# Nanobody variants against an anti-sigma factor antagonist

The target was the anti-sigma factor antagonist from an Armatimonadota bacterium: MAEAWRVSRLQIEVKYQDNIPIIAASGECDLITSRKLKETIDNLIATGHCKIIFDFTNMTYIDSSGFRTLLDAKKKTSLKGGDIVLVSPSSPVERVYKLLHLDELIVRTDEVESAVQKLETLSCS

The starting nanobody binder, numbered sequentially, was: QVQLQESGGGLVQPGGSLRLSCTASESIFNIRRMGWYRQISGKERELVARIRRINGSTDYSDSVKGRFTITRDNTKNTVYLQMNSLKRGDTAVYYCNAVVFIDFDREQIWGQGTQVTVSS

In silico complex, binder last:
Amino acid sequence: MAEAWRVSRLQIEVKYQDNIPIIAASGECDLITSRKLKETIDNLIATGHCKIIFDFTNMTYIDSSGFRTLLDAKKKTSLKGGDIVLVSPSSPVERVYKLLHLDELIVRTDEVESAVQKLETLSCS
Amino acid sequence: QVQLQESGGGLVQPGGSLRLSCTASESIFNIRRMGWYRQISGKERELVARIRRINGSTDYSDSVKGRFTITRDNTKNTVYLQMNSLKRGDTAVYYCNAVVFIDFDREQIWGQGTQVTVSS
Repeated sequence: MAEAWRVSRLQIEVKYQDNIPIIAASGECDLITSRKLKETIDNLIATGHCKIIFDFTNMTYIDSSGFRTLLDAKKKTSLKGGDIVLVSPSSPVERVYKLLHLDELIVRTDEVESAVQKLETLSCS
Repeated sequence: QVQLQESGGGLVQPGGSLRLSCTASESIFNIRRMGWYRQISGKERELVARIRRINGSTDYSDSVKGRFTITRDNTKNTVYLQMNSLKRGDTAVYYCNAVVFIDFDREQIWGQGTQVTVSS
């Protein structure tokens, strides 16, 4: 249908739990669509957030370009004493996450509540 | 980018203790793990101990288990190696090592090494 050509292949919703932003992303994250994710991250950081949760439950595809935006987010949040957490990646996302060795760098949890708990102990500067 | 500064080596008698420290540069967001290797004269460089950044888990070579302890201070980007019950066979140059990510590649960064000599 004609509607599909106008809908972004990546949809982003920003939610909050205990004042920590959660980026719930669904669909496909690649070189083109990752720009939307990057803009969302940069806006949150510019408004003072240093702790960000990425809920990738509904992400159906991601490549290294998509994960580079998470690495950039980790760099930016870490400079302020914060961090990022990846929540509930789907099987194809989990495969790329491990292939890129990010399981040794980016904390992963099964649930948002666990991610909040891990981030609550950090003091932003 | 990442640079490592070691300290704490020296001369000690058998049965003595030393504490090594290694501080990484302030720009460390991408360190996967840090640890210590040693090179005993005439031998290849070997792992002594390492600690992972993501969860703090540790690995030790069999030759040092129970005698050496690796710890870290995340606020100072520093790892420590407490070496107890030192033996003459522990005499070596000890190198701090960090494994970092550069654009999804893993690179190893090495310190200059510090001499530990166990001798009476």

All structures and binding outcomes were computational predictions, not measurements.

## Step 1: Phe29Trp and Ile31Leu

Both changes lay in CDR1 of the starting binder, whose contacts could not be modelled reliably. The verdict was greatly improved predicted binding, and the variant became the parent for further changes. Trp29 rested against target Lys74 and Lys75, while Leu31 grazed target Glu104 and Leu105. The broad indole plausibly suited the lysines' hydrocarbon stems, although either change could have mattered.

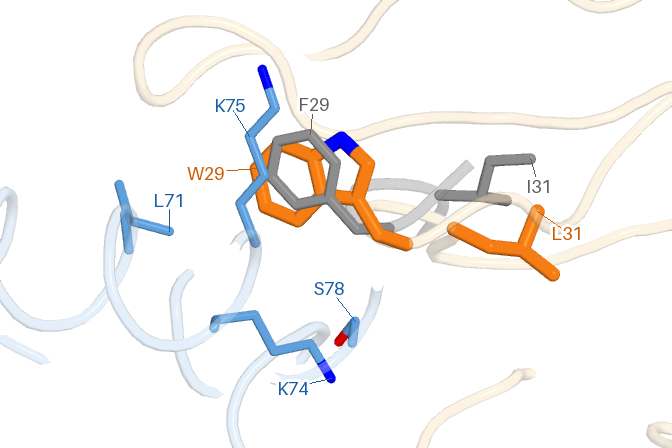
Phe29Trp and Ile31Leu near target Lys74 and Lys75, with old side chains gray, new ones orange and target residues blue. In every panel, a dashed line is a polar contact in that particular model; the discussion ignores those that don't recur across predictions.

## Step 2: Leu31Ile and Phe104Met

Peripheral Leu31 reverted to isoleucine, and methionine replaced CDR3 Phe104, which had contacted target Ser64, Arg68, Leu71, Leu100 and Leu102. Predicted affinity decreased sharply relative to the parent. Met104 traded target Leu102 for Phe67, and Ile31 kept the same light contacts. Losing a rigid ring may have loosened the fit, or isoleucine may have suited CDR1 poorly.

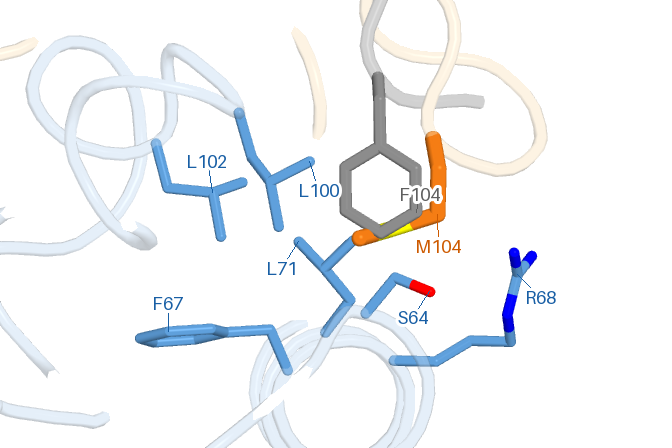
Phe104Met among target Phe67, Arg68, Leu71 and Leu102.

## Step 3: Trp29Arg and Arg32Tyr

Arginine replaced Trp29, beside target Lys74 and Lys75, and tyrosine replaced Arg32, which had formed a salt bridge with target Glu104. The prediction was a large regression from the parent. No reliable binding arrangement emerged, perhaps because Arg29 brought positive charge toward two lysines.

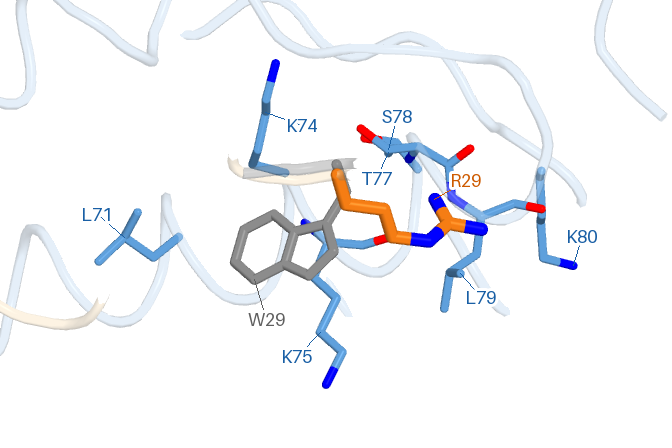
Trp29Arg laid onto the earlier design's pose, near target Lys74 and Lys75.

## Step 4: Phe101Ser and Asp103Arg

In CDR3, Phe101 had nestled among target Leu71, His101, Leu102 and Leu105, and Asp103 had paired with target Arg68. With serine and arginine introduced, predicted affinity fell. Ser101 only brushed target Leu105, and Arg103 faced the like charge of Arg68. Lost packing and repulsion probably outweighed a new hydrogen bond from binder Arg32 to the target's His101 backbone.

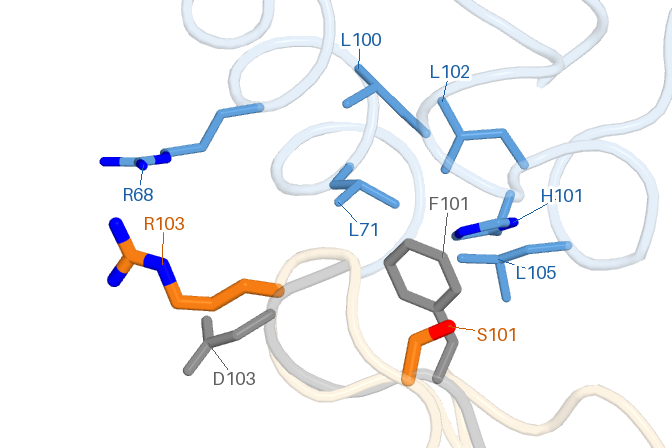
Phe101Ser and Asp103Arg near target Arg68, Leu71 and Leu105.

## Step 5: Trp29Tyr and Asn30Phe

Tyrosine replaced Trp29 at the target's lysine pair, and phenylalanine replaced Asn30, which had skimmed target Leu105. Versus the parent, this was predicted to be a much weaker binder. It could not be placed reliably, so contacts offered no explanation.

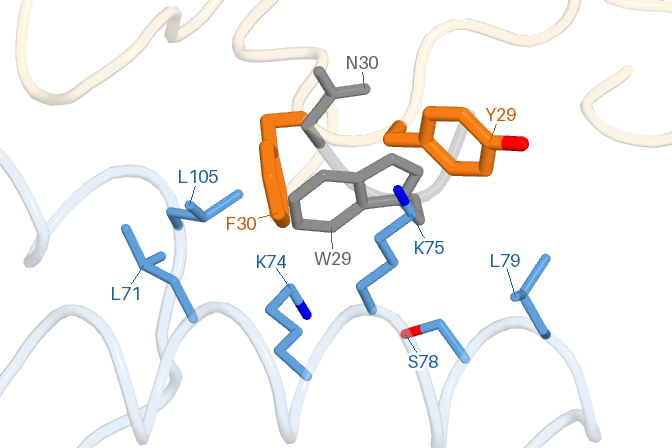
Trp29Tyr and Asn30Phe near target Lys74, Lys75 and Leu105.

## Step 6: Leu31Arg and Phe101Ile

Leu31, at the edge of target Glu104 and Leu105, became arginine, and Phe101, amid the target's leucines, became isoleucine. The verdict was greatly reduced predicted binding. The modelled complex was uncertain, but isoleucine may have covered the leucines less fully than a ring.

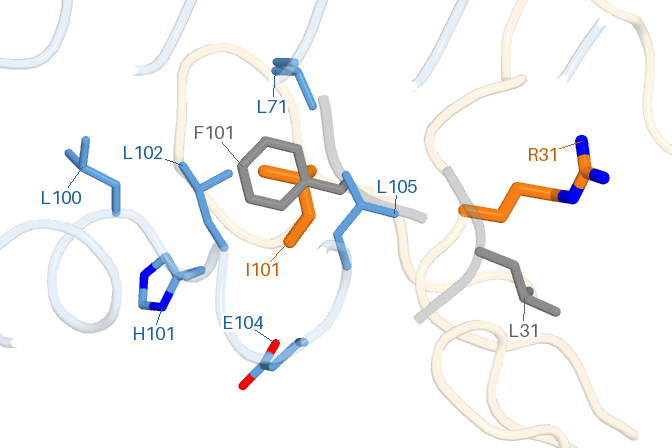
Phe101Ile and Leu31Arg near target Leu71, Leu102, Glu104 and Leu105.

## Step 7: Phe101Tyr and Gln108Asn

Phe101, in the same leucine patch, gained a hydroxyl, and Gln108, which had no lasting target contact, became asparagine. Predicted affinity increased, and this variant became the parent. Tyr101 preserved the ring's contacts and hydrogen-bonded to the backbone of target Leu100, although binder Phe104 lost target Leu102. Asn108 remained unengaged, making the hydrogen bond the likelier, though unproven, cause.

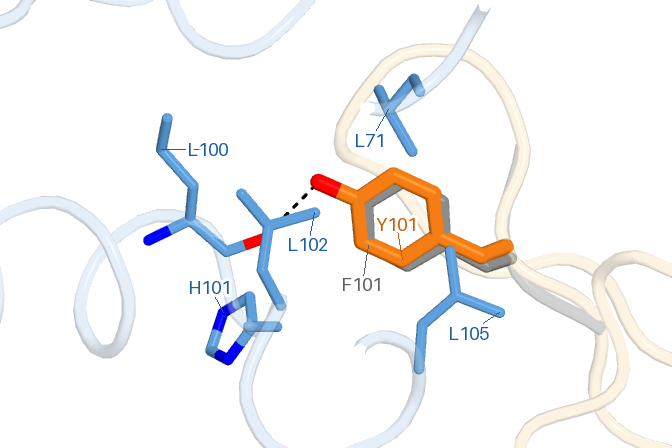
Phe101Tyr among target Leu71, Leu100, His101, Leu102 and Leu105.

## Step 8: Leu31Phe and Arg52Lys

Leu31, lightly touching target Glu104 and Leu105, became phenylalanine, and CDR2 Arg52, without a regular target partner, became lysine. The model indicated a steep regression from the parent. No dependable complex was obtained; position 31 may have helped shape CDR1, but contacts left the cause open.

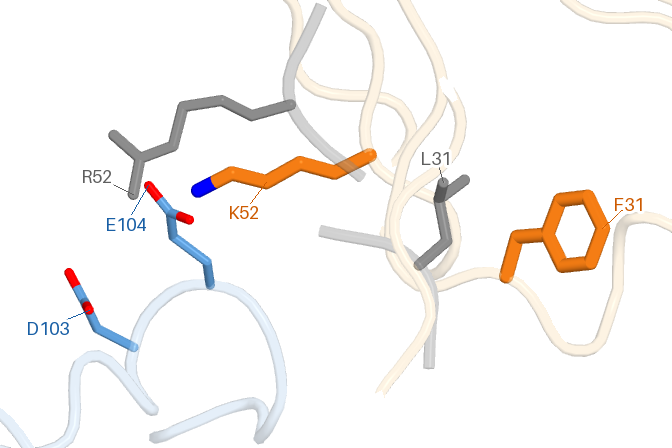
Leu31Phe and Arg52Lys near target Asp103 and Glu104.

## Step 9: Arg33Asn and Tyr101Trp

Binder Arg33 had formed a salt bridge with target Glu104, and Tyr101 had engaged the leucine patch and its backbone. With asparagine and tryptophan introduced, predicted affinity fell steeply. Asn33 made no lasting contact, while Trp101 kept three leucines but lost target His101 and the hydrogen bond. Extra ring area apparently could not offset the missing polar interactions.

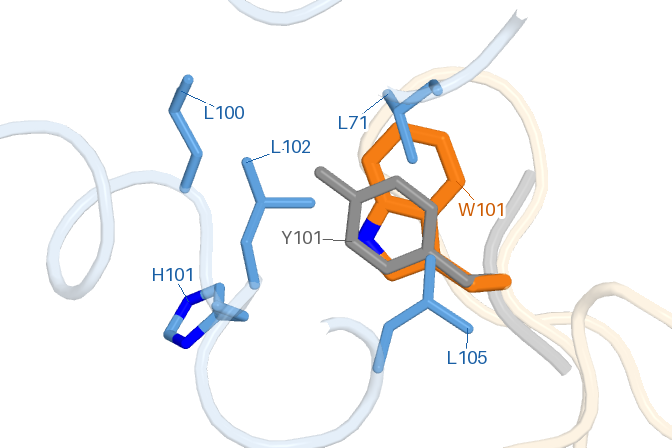
Tyr101Trp near target Leu100, His101 and Leu105.

## Step 10: Asn30Trp and Leu31His

Binder Asn30 and Leu31 had both grazed target Leu105, with Leu31 also reaching Glu104. Their replacement by tryptophan and histidine gave a much weaker predicted binder than the parent. Its position on the target was unresolved, suggesting that this stretch of CDR1 accommodated rings poorly.

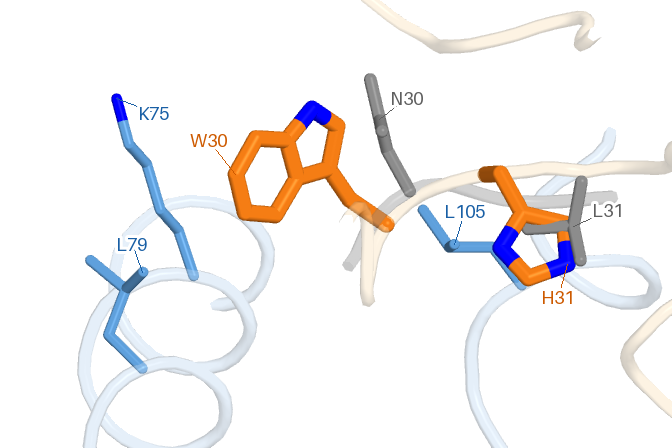
Leu31His and Asn30Trp near target Lys75, Leu79 and Leu105.

## Step 11: Arg32Ile and Val100Leu

Isoleucine replaced Arg32, a salt-bridge partner of target Glu104, and leucine replaced CDR3 Val100, which lacked persistent target contacts. The verdict was improved predicted binding, and both changes entered the parent. Ile32 still lay against Glu104, and binder Leu100 stayed unengaged. Binder Arg106 now formed a salt bridge with Glu104 and both packed against and hydrogen-bonded to target His101. Removing one arginine may have made room for a better-placed one.

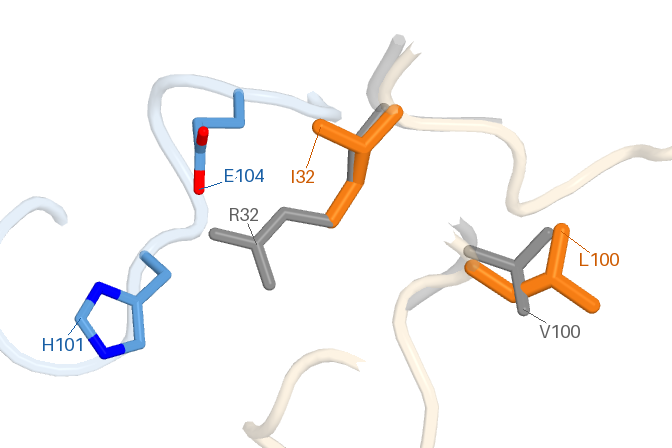
Arg32Ile and Val100Leu near target His101 and Glu104.

## Step 12: Trp29Leu and Tyr101Phe

Trp29, against the target's lysine pair, became leucine, and Tyr101 lost the hydroxyl that had reached the target's Leu100 backbone. Computed affinity decreased relative to the parent. Leu29 met target Leu79 instead, and Phe101 lost Leu100, although binder Phe104 regained target Leu102. Both losses plausibly contributed.

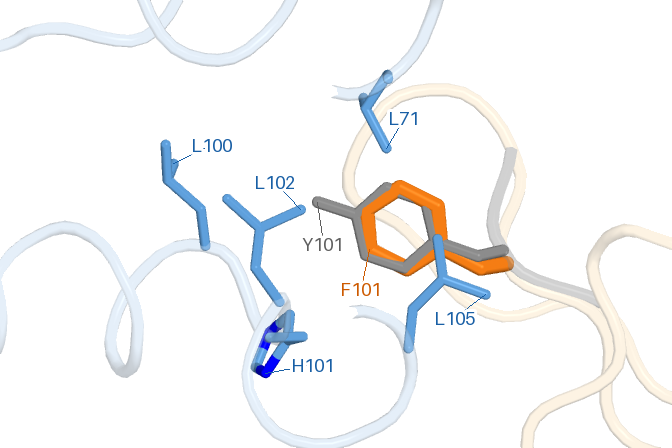
Tyr101Phe near target Leu100, His101 and Leu102.

## Step 13: Ile54Arg and Phe104Val

CDR2 Ile54 had lain along target Glu104, Leu105, Ile106 and Val107, and binder Phe104 against target Ser64, Arg68, Leu71 and Leu100. Substituting arginine and valine produced a large predicted regression. Arg54 retained only Val107 while hydrogen-bonding to the target's Asp103 backbone, and Val104 retained only Leu100. Binder Arg33 and Asp103 lost their salt bridges and Arg106 its hydrogen bond, suggesting that poorer packing unsettled the wider interface.

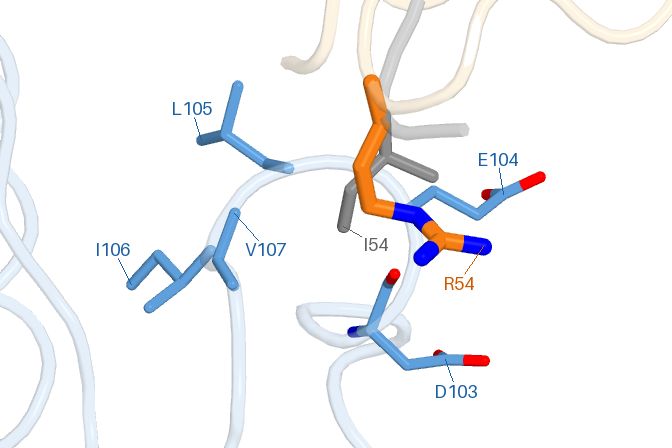
Ile54Arg beside target Asp103 through Val107.

## Step 14: Asn30Leu and Tyr101Gln

Binder Asn30 had skimmed target Leu105, whereas Tyr101 had contacted four target leucines and His101. With leucine and glutamine introduced, predicted affinity fell sharply. Gln101 kept only Leu105, and binder Arg106 lost target His101. Leu30 gained packing against target Lys74 and Leu105, while binder Trp29 exchanged Lys74 for Ser78 and Leu79. The rearranged CDR1 seemingly could not compensate for the missing ring.

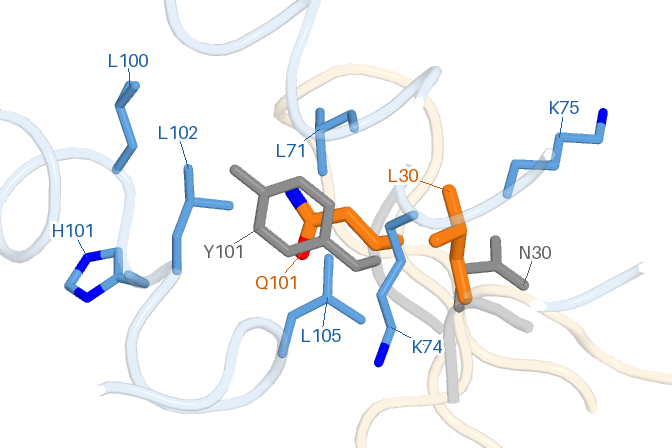
Tyr101Gln and Asn30Leu near target Lys74, His101 and Leu105.

## Step 15: Ile54Phe and Arg106Asn

Phenylalanine replaced Ile54, along target Glu104 to Val107, and asparagine replaced Arg106, which had held target His101 and Glu104. Versus the parent, the variant was expected to bind far more weakly. Phe54 touched only Val107, and Asn106 scarcely reached Glu104. The ring probably fitted poorly, while asparagine lacked arginine's length and charge.

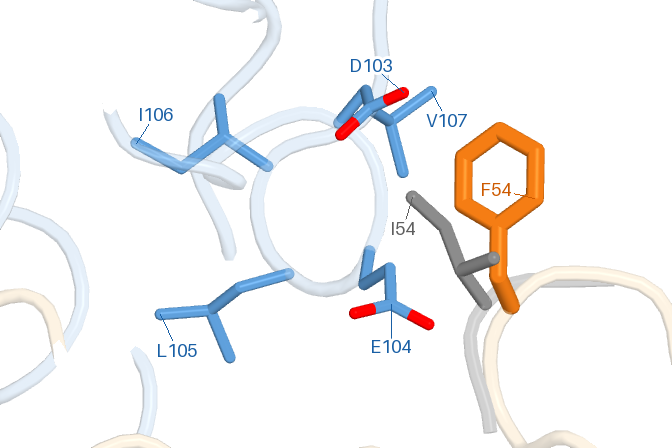
Ile54Phe beside target Asp103 through Val107.

## Step 16: Ile32His and Arg106Asn

Ile32, resting on target Glu104, became histidine, and Arg106, spanning target His101 and Glu104, became asparagine. The verdict was greatly reduced predicted binding. No trustworthy arrangement was found, possibly because two partners of Glu104 changed at once.

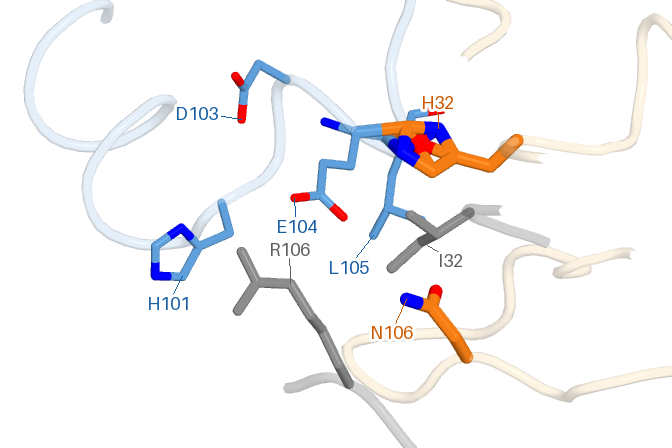
Ile32His and Arg106Asn near target His101 and Glu104.

## Step 17: Ile54Glu and Phe104Trp

Glutamate replaced Ile54, along target Glu104 to Val107, and tryptophan replaced Phe104, beside target Arg68 and Leu71. Predicted affinity decreased relative to the parent. Trp104 added target Phe67, but Glu54 kept only Val107, binder Asp103 lost its salt bridge, and binder Arg106 its hydrogen bond. A carboxylate was probably ill suited to a hydrophobic segment bordered by acidic residues.

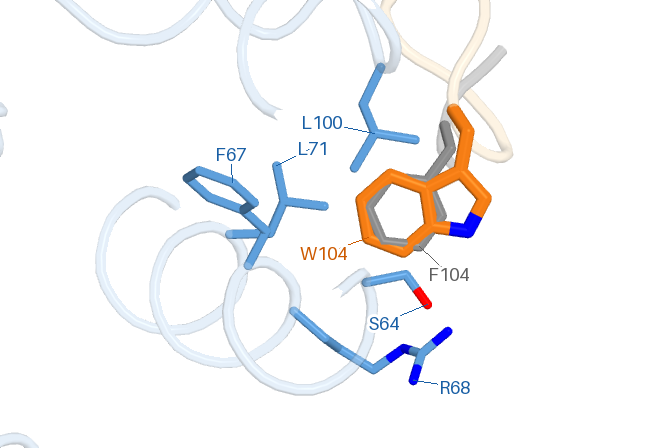
Phe104Trp among target Ser64, Phe67, Arg68, Leu71 and Leu100.

## Step 18: Ile32Leu and Tyr101Gly

Ile32, against target Glu104, became leucine, and Tyr101, within the leucine patch, became glycine. The prediction was a large regression from the parent. Leu32 added target Leu105, which Gly101 only brushed. Binder Trp29 lost target Lys74, and binder Arg106 shifted its hydrogen bond to the target's His101 backbone. Removing the ring probably left the patch uncovered.

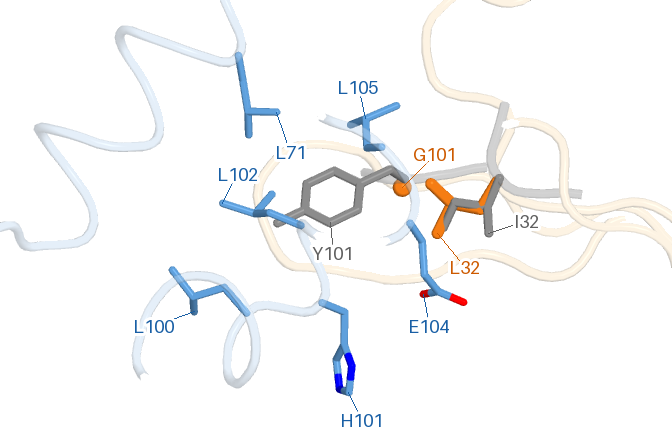
Tyr101Gly and Ile32Leu near target Leu71, His101, Glu104 and Leu105.

## The resulting design and the target's preferences

The best design, from step 11, carried Phe29Trp, Ile31Leu, Arg32Ile, Val100Leu, Phe101Tyr and Gln108Asn. It had a confidently modelled interface and far better predicted binding than the start: QVQLQESGGGLVQPGGSLRLSCTASESIWNLIRMGWYRQISGKERELVARIRRINGSTDYSDSVKGRFTITRDNTKNTVYLQMNSLKRGDTAVYYCNAVLYIDFDRENIWGQGTQVTVSS

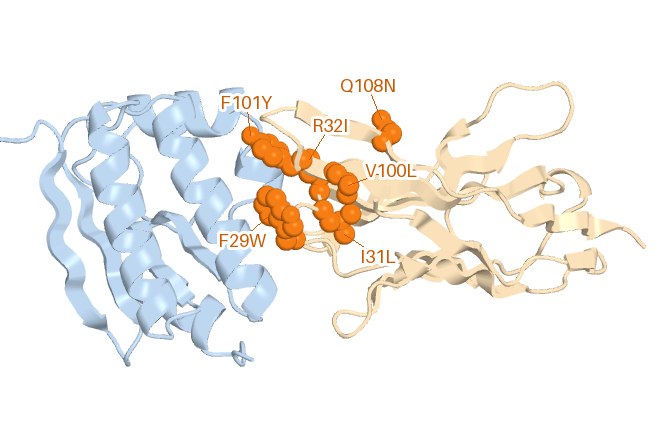
The final complex, with the target pale blue, the binder pale orange and side chains differing from the start as orange spheres.

The predictions favored hydrophobic coverage of a largely helical site. Binder Tyr101 covered the target's leucines and bonded to the backbone, Phe104 lay against target Arg68 and Leu71, Trp29 against the lysine pair, and Ile54 along target Glu104 to Val107. Complementary charges surrounded this core: binder Asp103 met target Arg68, while binder Arg33 and Arg106 met target Glu104, against which Ile32 also packed.

Disfavored variants had non-aromatic residues or tryptophan at binder position 101, non-aromatic residues at 104, charge or a ring at 54, or positive charge facing the target's basic residues. Those replacing Trp29, Asn30, Leu31, Arg33 or Arg106 also fared worse. Because every step paired two changes, these preferences for individual positions remained inferences.